# Minibinder design against RNA polymerase subunit sigma-24

The target is RNA polymerase subunit sigma-24 from Flavobacteriales, one of the sigma factors that direct bacterial RNA polymerase to promoters. Its site is mostly helical and lies toward the C-terminal end of the sequence shown, where aliphatic and aromatic side chains sit among charged and polar ones.

Target sequence: MTDATVIEALKNRDQKTLKYIYEDNRLAFISFAKKYPIVEDDILDIYQDAIIALRENAINGKIDNLKSELKTYLFSIGKYMIYDKLKQQKRMHLVEDNSSFIENEDTFTFSINNDELTSEQKQLQVAFKTLGQKCKDVLTLFYYRGFDLEDIMNALNYTNKDVVKSQKSRCVKSLKRMIFKN

Starting binder, 74 residues: SDVIEDLIHVFFLNAQGRPEVAAAAVEKLIKKLKKNAKTKEEKENLQEAKRLAQNILPRLIDPESIKRLEKVLN

Predicted structure:
Amino acid sequence: MTDATVIEALKNRDQKTLKYIYEDNRLAFISFAKKYPIVEDDILDIYQDAIIALRENAINGKIDNLKSELKTYLFSIGKYMIYDKLKQQKRMHLVEDNSSFIENEDTFTFSINNDELTSEQKQLQVAFKTLGQKCKDVLTLFYYRGFDLEDIMNALNYTNKDVVKSQKSRCVKSLKRMIFKN
Amino acid sequence: SDVIEDLIHVFFLNAQGRPEVAAAAVEKLIKKLKKNAKTKEEKENLQEAKRLAQNILPRLIDPESIKRLEKVLN
């Protein structure tokens, strides 16, 4: 089915097409979302909400002239829902990489709720208190949340990725001076 | 530049409780700096990378990771 045919079917509330889109994209979305510090059950909840939002946007005409691939649009909805969830939590979290979510989640919990922090974790805590808010936000999203430059641009409302890259570079230099001054 | 970002990346990996990954990253960084560091700043960055490696080393469990990191510190 073409994207245009899928959108038209969703506008007509075709459950068969909705189920097909859900199943066809589920594994890819879970894999994509695992780079964020979110448990798999929450990833599945966000995916379901993104599928519902896709259908509603088809019904209300918001994607009648969609210029991107439909999969790209679906993943953008899901990505914004991830950002909103993490932003509302307003927590400092260690960045997830390609390793197990549980391992990285325990690291975040340990950093936030444990007075037995390592010397490196204490250095980061002190340095972050000194950083300006723009640097705190950028470095937290990049190193603790696994956001790439495009993700950060969208989450923090930067004009483009080059502005984010420049800001990150300045923040990294400041952090280096605070950590390695001795 | 790339060295400063690499140093900070290694520092974050170690702080995140990922010493095996941090060790692999800092080994690569030390090898690059030993080959290419010419300025005073670049040589200072090499010393900082070695300090990171020395901090990481006692946290390693994998014998191969230990051997590789000890080798670049010599």

In the starting design, binder helix 1 lays I8, F11 and F12 against a target surface that includes L124, F128, Y143, V172, L175 and I179. Binder helix 3 reaches target E120 and F180. Every structure and binding effect described here is a computed estimate that experiments would have to confirm.

## F11N

The binder with F11N should bind the target far less avidly than the starting design. Binder F11 rests against target L124 and I179, along with E120 and Q123, whereas the N11 mutant cannot be placed reliably on the target. A small polar amide is probably a poor substitute for a ring that covers nonpolar surface. The mutation is dropped.

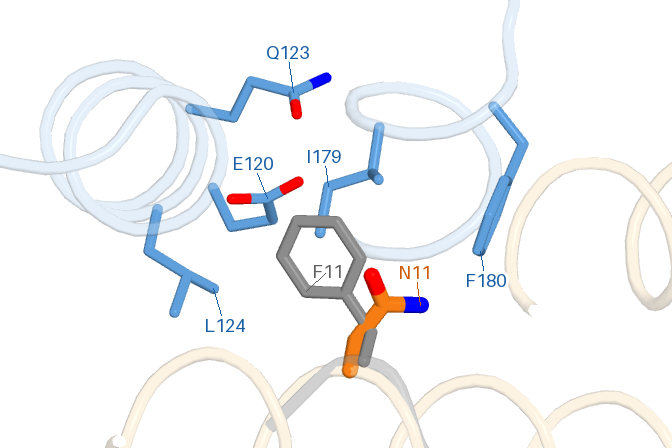
F11N laid onto the earlier pose near target E120, Q123, L124, I179 and F180, with the old side chain gray, the new one orange and target residues blue. Throughout, dashed lines are the polar contacts of just the one model drawn; the text follows the consensus of the predictions, so the two can differ.

## F11I

The binder bearing F11I is predicted to underperform the starting design by a wide margin. No dependable binding arrangement emerges, even though isoleucine is hydrophobic. Its shorter, branched side chain may be unable to span target L124 and I179 as the flat ring does. F11 stays.

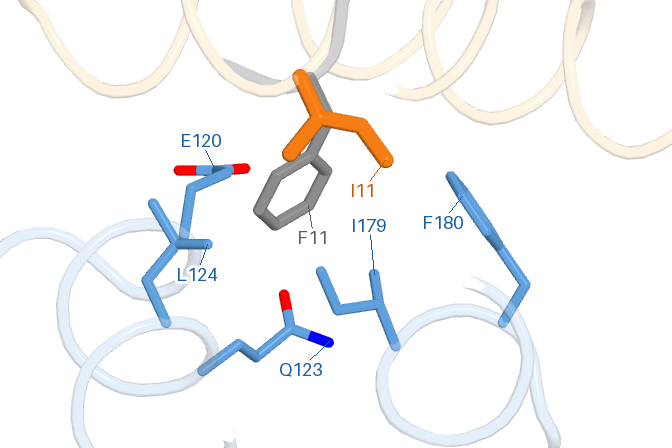
F11I laid onto the earlier pose, beside target E120, Q123, L124, I179 and F180.

## I8M and F11M

With I8M and F11M, the binder is expected to hold the target much less firmly than the starting design does. Binder I8 normally nestles among target Y143, V172, L175 and K176, one helical turn from F11. With both replaced, the binder's placement is uncertain. Flexible methionines may fit less snugly than the more rigid originals, though the two effects cannot be separated. Neither is kept.

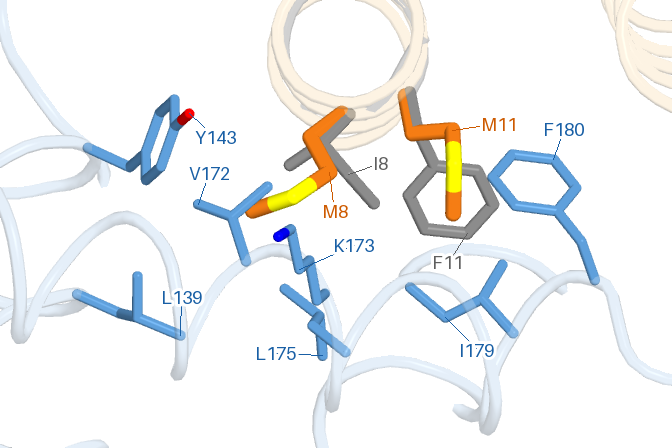
I8M and F11M laid onto the earlier pose, with target residues including Y143, V172, L175 and I179.

## F11Y

As far as predicted binding goes, F11Y is strongly detrimental relative to the starting design. Tyrosine preserves the ring, yet the mutant yields no trustworthy model of the complex. Its added hydroxyl may be hard to accommodate beside target L124 and I179. The starting sequence remains the best design so far.

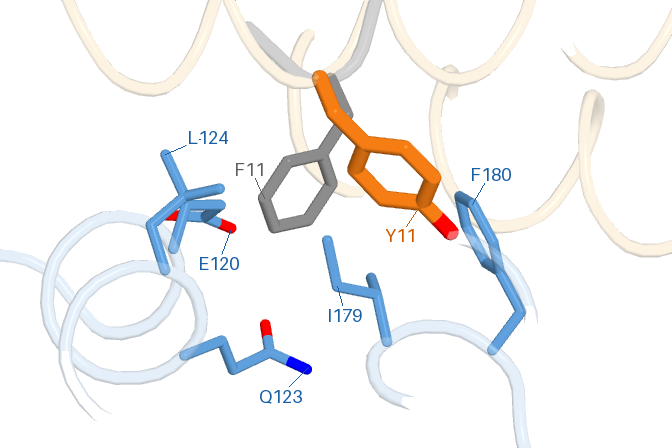
F11Y laid onto the earlier pose, near target E120, Q123, L124, I179 and F180.

## I4T

In the predictions, I4T appears to boost binding over the starting design. Near the beginning of binder helix 1, I4 lies against target K173 and K176. T4 keeps both contacts and adds target V172 as the binder shifts. A smaller, more polar side chain may suit these lysines and let the helix settle differently, although no hydrogen bond from the threonine to the target is seen. I4T is carried forward.

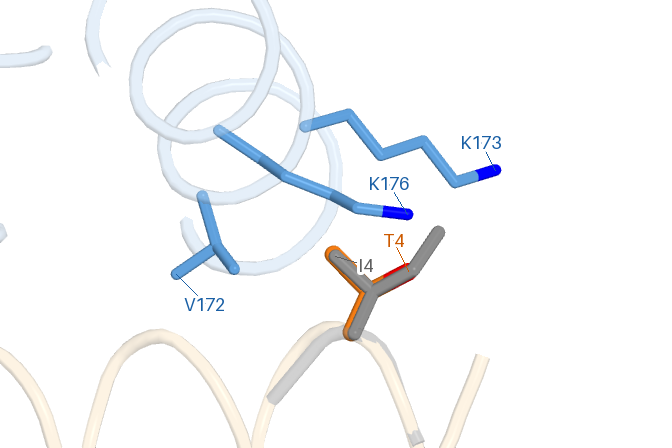
I4T beside target V172, K173 and K176.

## I8W

The binder with I8W should bind much less avidly than the best design so far, which now carries T4. The packing of binder I8 against target Y143, V172, L175 and K176 gives way to a complex with no well-defined arrangement. The likely reason is that the bulky indole exceeds the room available. I8 is retained.

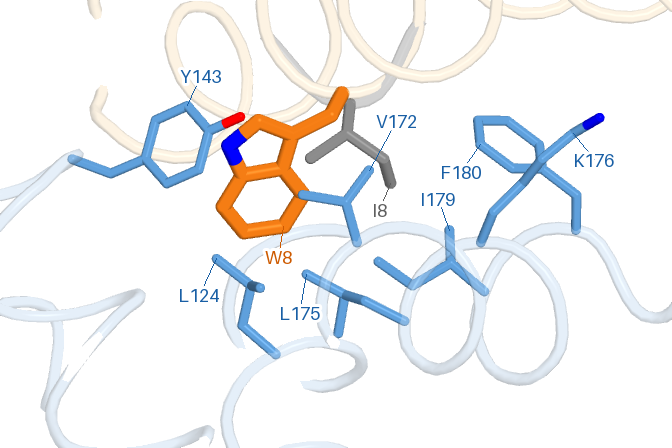
I8W laid onto the earlier pose, among target residues including Y143, V172, L175 and K176.

## I8F and E48W

The binder bearing I8F and E48W is predicted to fall far short of the best design so far. Binder E48, on helix 3, previously leaned on target F180, but the mutant's position is too uncertain to assign new contacts. Crowding at binder position 8 would agree with the I8W result, although this pair does not isolate either mutation. Both are discarded.

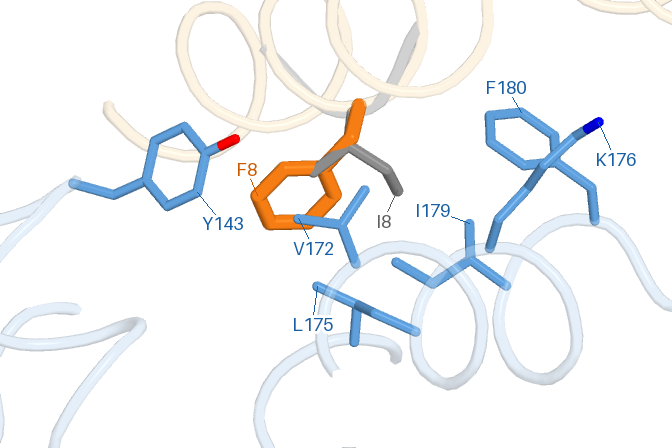
I8F laid onto the earlier pose, with target Y143, V172, L175, K176, I179 and F180.

## E5L and L7I

With E5L and L7I, the binder is expected to grip the target far less firmly than the best design so far. On helix 1, binder E5 forms a salt bridge with target K168, while L7 only grazes target K176 and F180. The mutant has no reliable docked position. Leucine cannot replace the charge pairing, and isoleucine's branching near the backbone is less favorable in a helix, so either could contribute. Neither is kept.

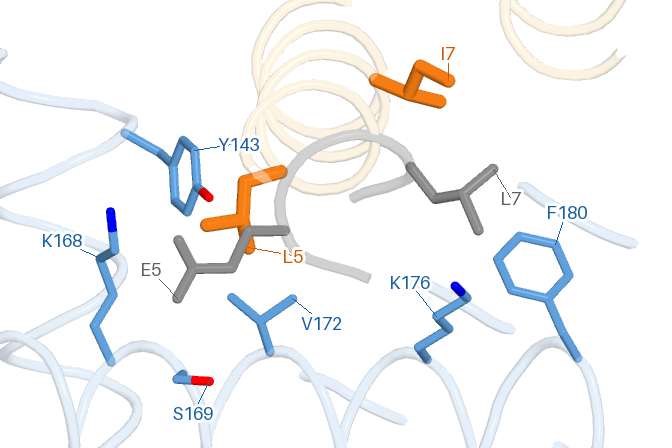
E5L and L7I with target Y143, K168, S169, V172, K176 and F180.

## L52V and R59D

For computed binding, L52V with R59D is highly detrimental compared with the best design so far. Both sit on binder helix 3. The binder shifts, and V52 still touches target F180 as L52 did. D59, however, loses the arginine's salt bridge to target E120 and finds no consistent partner. Swapping a positive charge for a negative one near a glutamate plausibly hurts, but the smaller valine may also matter. The pair is dropped.

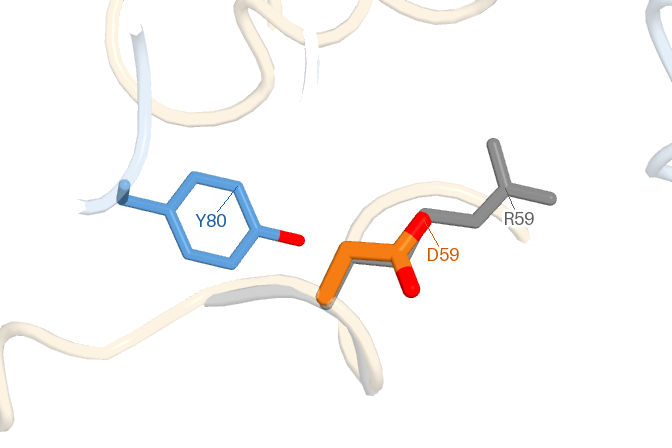
R59D with target Y80, the old binder laid onto the new pose.

## F11Y on the I4T design

Modelled with T4 present, F11Y appears to compromise binding relative to the best design so far. This time a defined, shifted complex forms. Binder Y11 keeps the packing against target E120, L124 and I179, adds F180, and hydrogen-bonds to Q123 instead of packing against it. That bond may not repay the cost of taking the hydroxyl out of water and repositioning the binder. F11 stays.

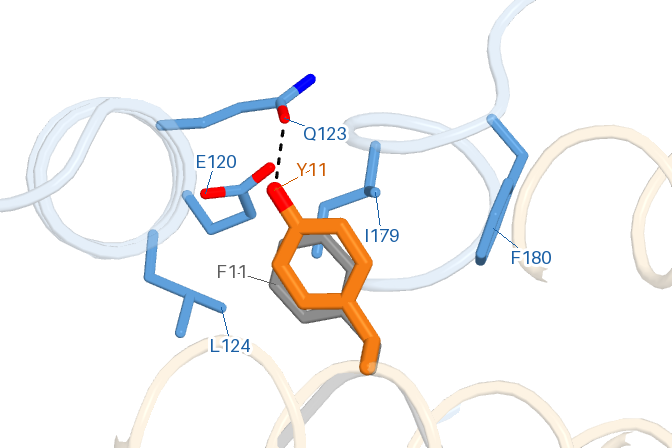
F11Y near target E120, Q123, L124, I179 and F180, the old binder laid onto the new pose.

## F11L

The binder with F11L should bind less avidly than the best design so far. L11 retains target E120 and I179 and gains F180, but loses Q123 and L124. As the binder moves, its A15 loses a backbone hydrogen bond to target Q121, and its R51 replaces R59 in the salt bridge to target E120. Leucine seems to fill the ring's place only partly, with effects spreading across the interface. It is not adopted.

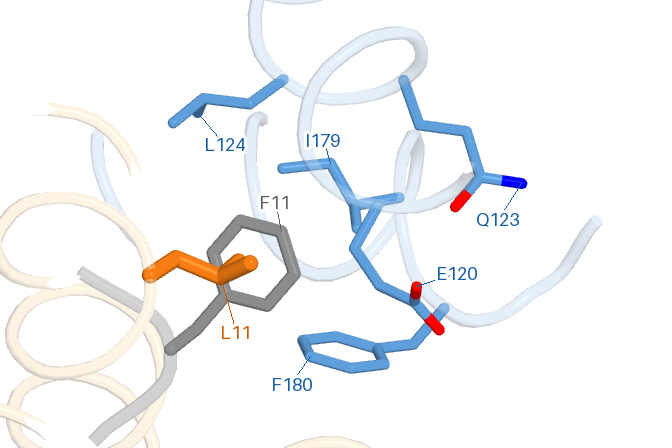
F11L beside target E120, Q123, L124, I179 and F180.

## F12W and E48W

The binder bearing F12W and E48W is predicted to underperform the best design so far. Binder F12 sits among target L124, F128, Y143, Y144 and L175, and W12 trades the Y144 contact for F108. Binder W48 keeps target F180 and adds K181, while binder L7, I8 and F11 also gain packing against F180. The added contacts do not explain the decline, and neither mutation can be singled out. Both are set aside.

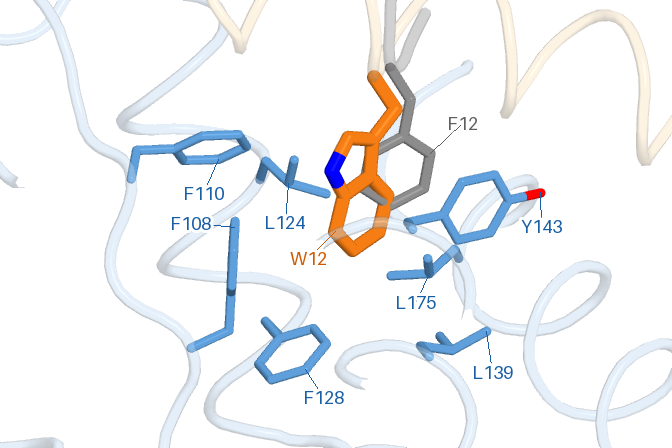
F12W among target residues including F108, L124, F128, Y143 and L175.

## I8G and E48Y

With I8G and E48Y, the binder is expected to hold the target much more weakly than the best design so far. No convincing bound arrangement remains. Glycine removes the side chain that meets target V172 and L175, and it tends to destabilize helices. That is a plausible cause, though the tyrosine replacing E48 near target F180 may share the blame. Neither is carried forward.

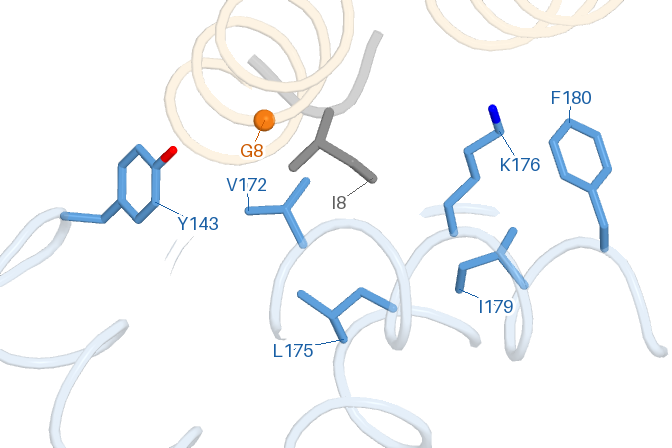
I8G with target Y143, V172, L175, K176, I179 and F180.

## N14I and R18Q

As far as predicted binding goes, N14I with R18Q is beneficial compared with the best design so far. On binder helix 1, N14 only brushes target E120, whereas I14 packs against it. Binder position 18, in a loop, has no lasting target contact as either residue. The binder shifts, bringing its L7 against target F180. Isoleucine may cover the nonpolar stem of the glutamate, but an indirect effect of Q18 cannot be excluded. Both mutations join I4T.

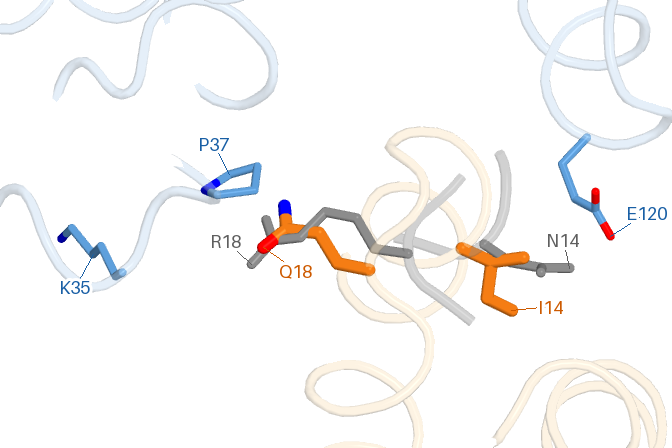
N14I and R18Q with target K35, P37 and E120.

## H9D and P19I

By computation, H9D with P19I appears to strengthen binding beyond the best design so far. Binder H9, on helix 1, lies against target Y143. In the shifted complex, D9 keeps that packing and adds a hydrogen bond, as suits a carboxylate beside a tyrosine hydroxyl. Binder position 19 makes no stable target contact before or after, although replacing proline could alter the start of helix 2. The gain belongs to the pair, and both are kept.

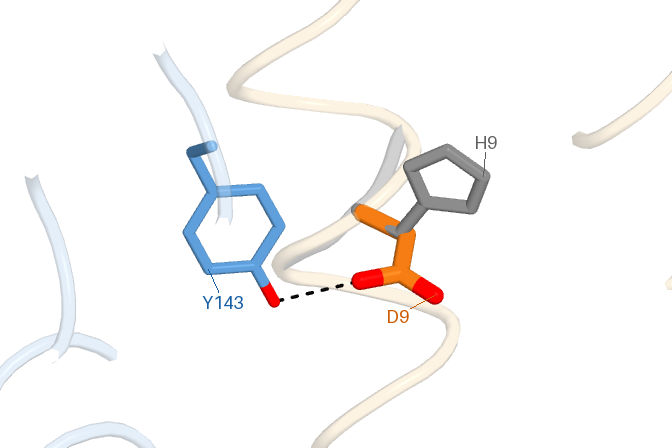
H9D beside target Y143, the old binder laid onto the new pose.

## The design with I4T, H9D, N14I, R18Q and P19I

The best design overall carries these five mutations and is predicted to bind far better than the start. Its interface is modelled with confidence and also includes a hydrogen bond from binder N45 to target K176.

Final sequence: SDVTEDLIDVFFLIAQGQIEVAAAAVEKLIKKLKKNAKTKEEKENLQEAKRLAQNILPRLIDPESIKRLEKVLN

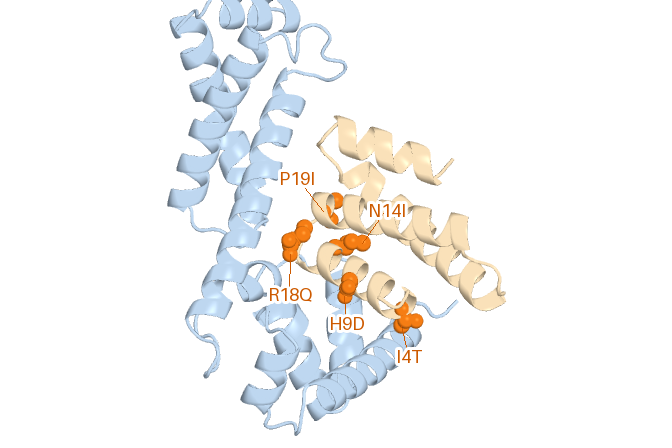
The whole final complex, with the target pale blue, the binder pale orange and side chains that differ from the start as orange spheres.

## What this target wants from a binder

The predictions favor a helix presenting I8, F11 and F12 to the target's hydrophobic surface. Binder position 11 has the clearest preference, with phenylalanine ahead of every polar, aliphatic or aromatic replacement tried. Isoleucine at 8 and phenylalanine at 12 are also worth keeping, though apart from I8W that evidence comes from paired mutations.

Around this core, the favored binder has a small polar T4 near target V172 and K173, a hydrogen-bond acceptor at position 9 for target Y143, and a nonpolar I14 against target E120. The latter two were tested only alongside I19 and Q18, respectively. It also retains the salt bridges from binder E5 to target K168 and from binder R59 to target E120, with binder L7, E48 and L52 against target F180.

The predictions argue against enlarging or removing the core side chains, and against mutation pairs that take away those salt-bridging charges. Extra contacts alone are a poor guide, since bulkier mutants can touch more of this target and still be predicted to bind it less well.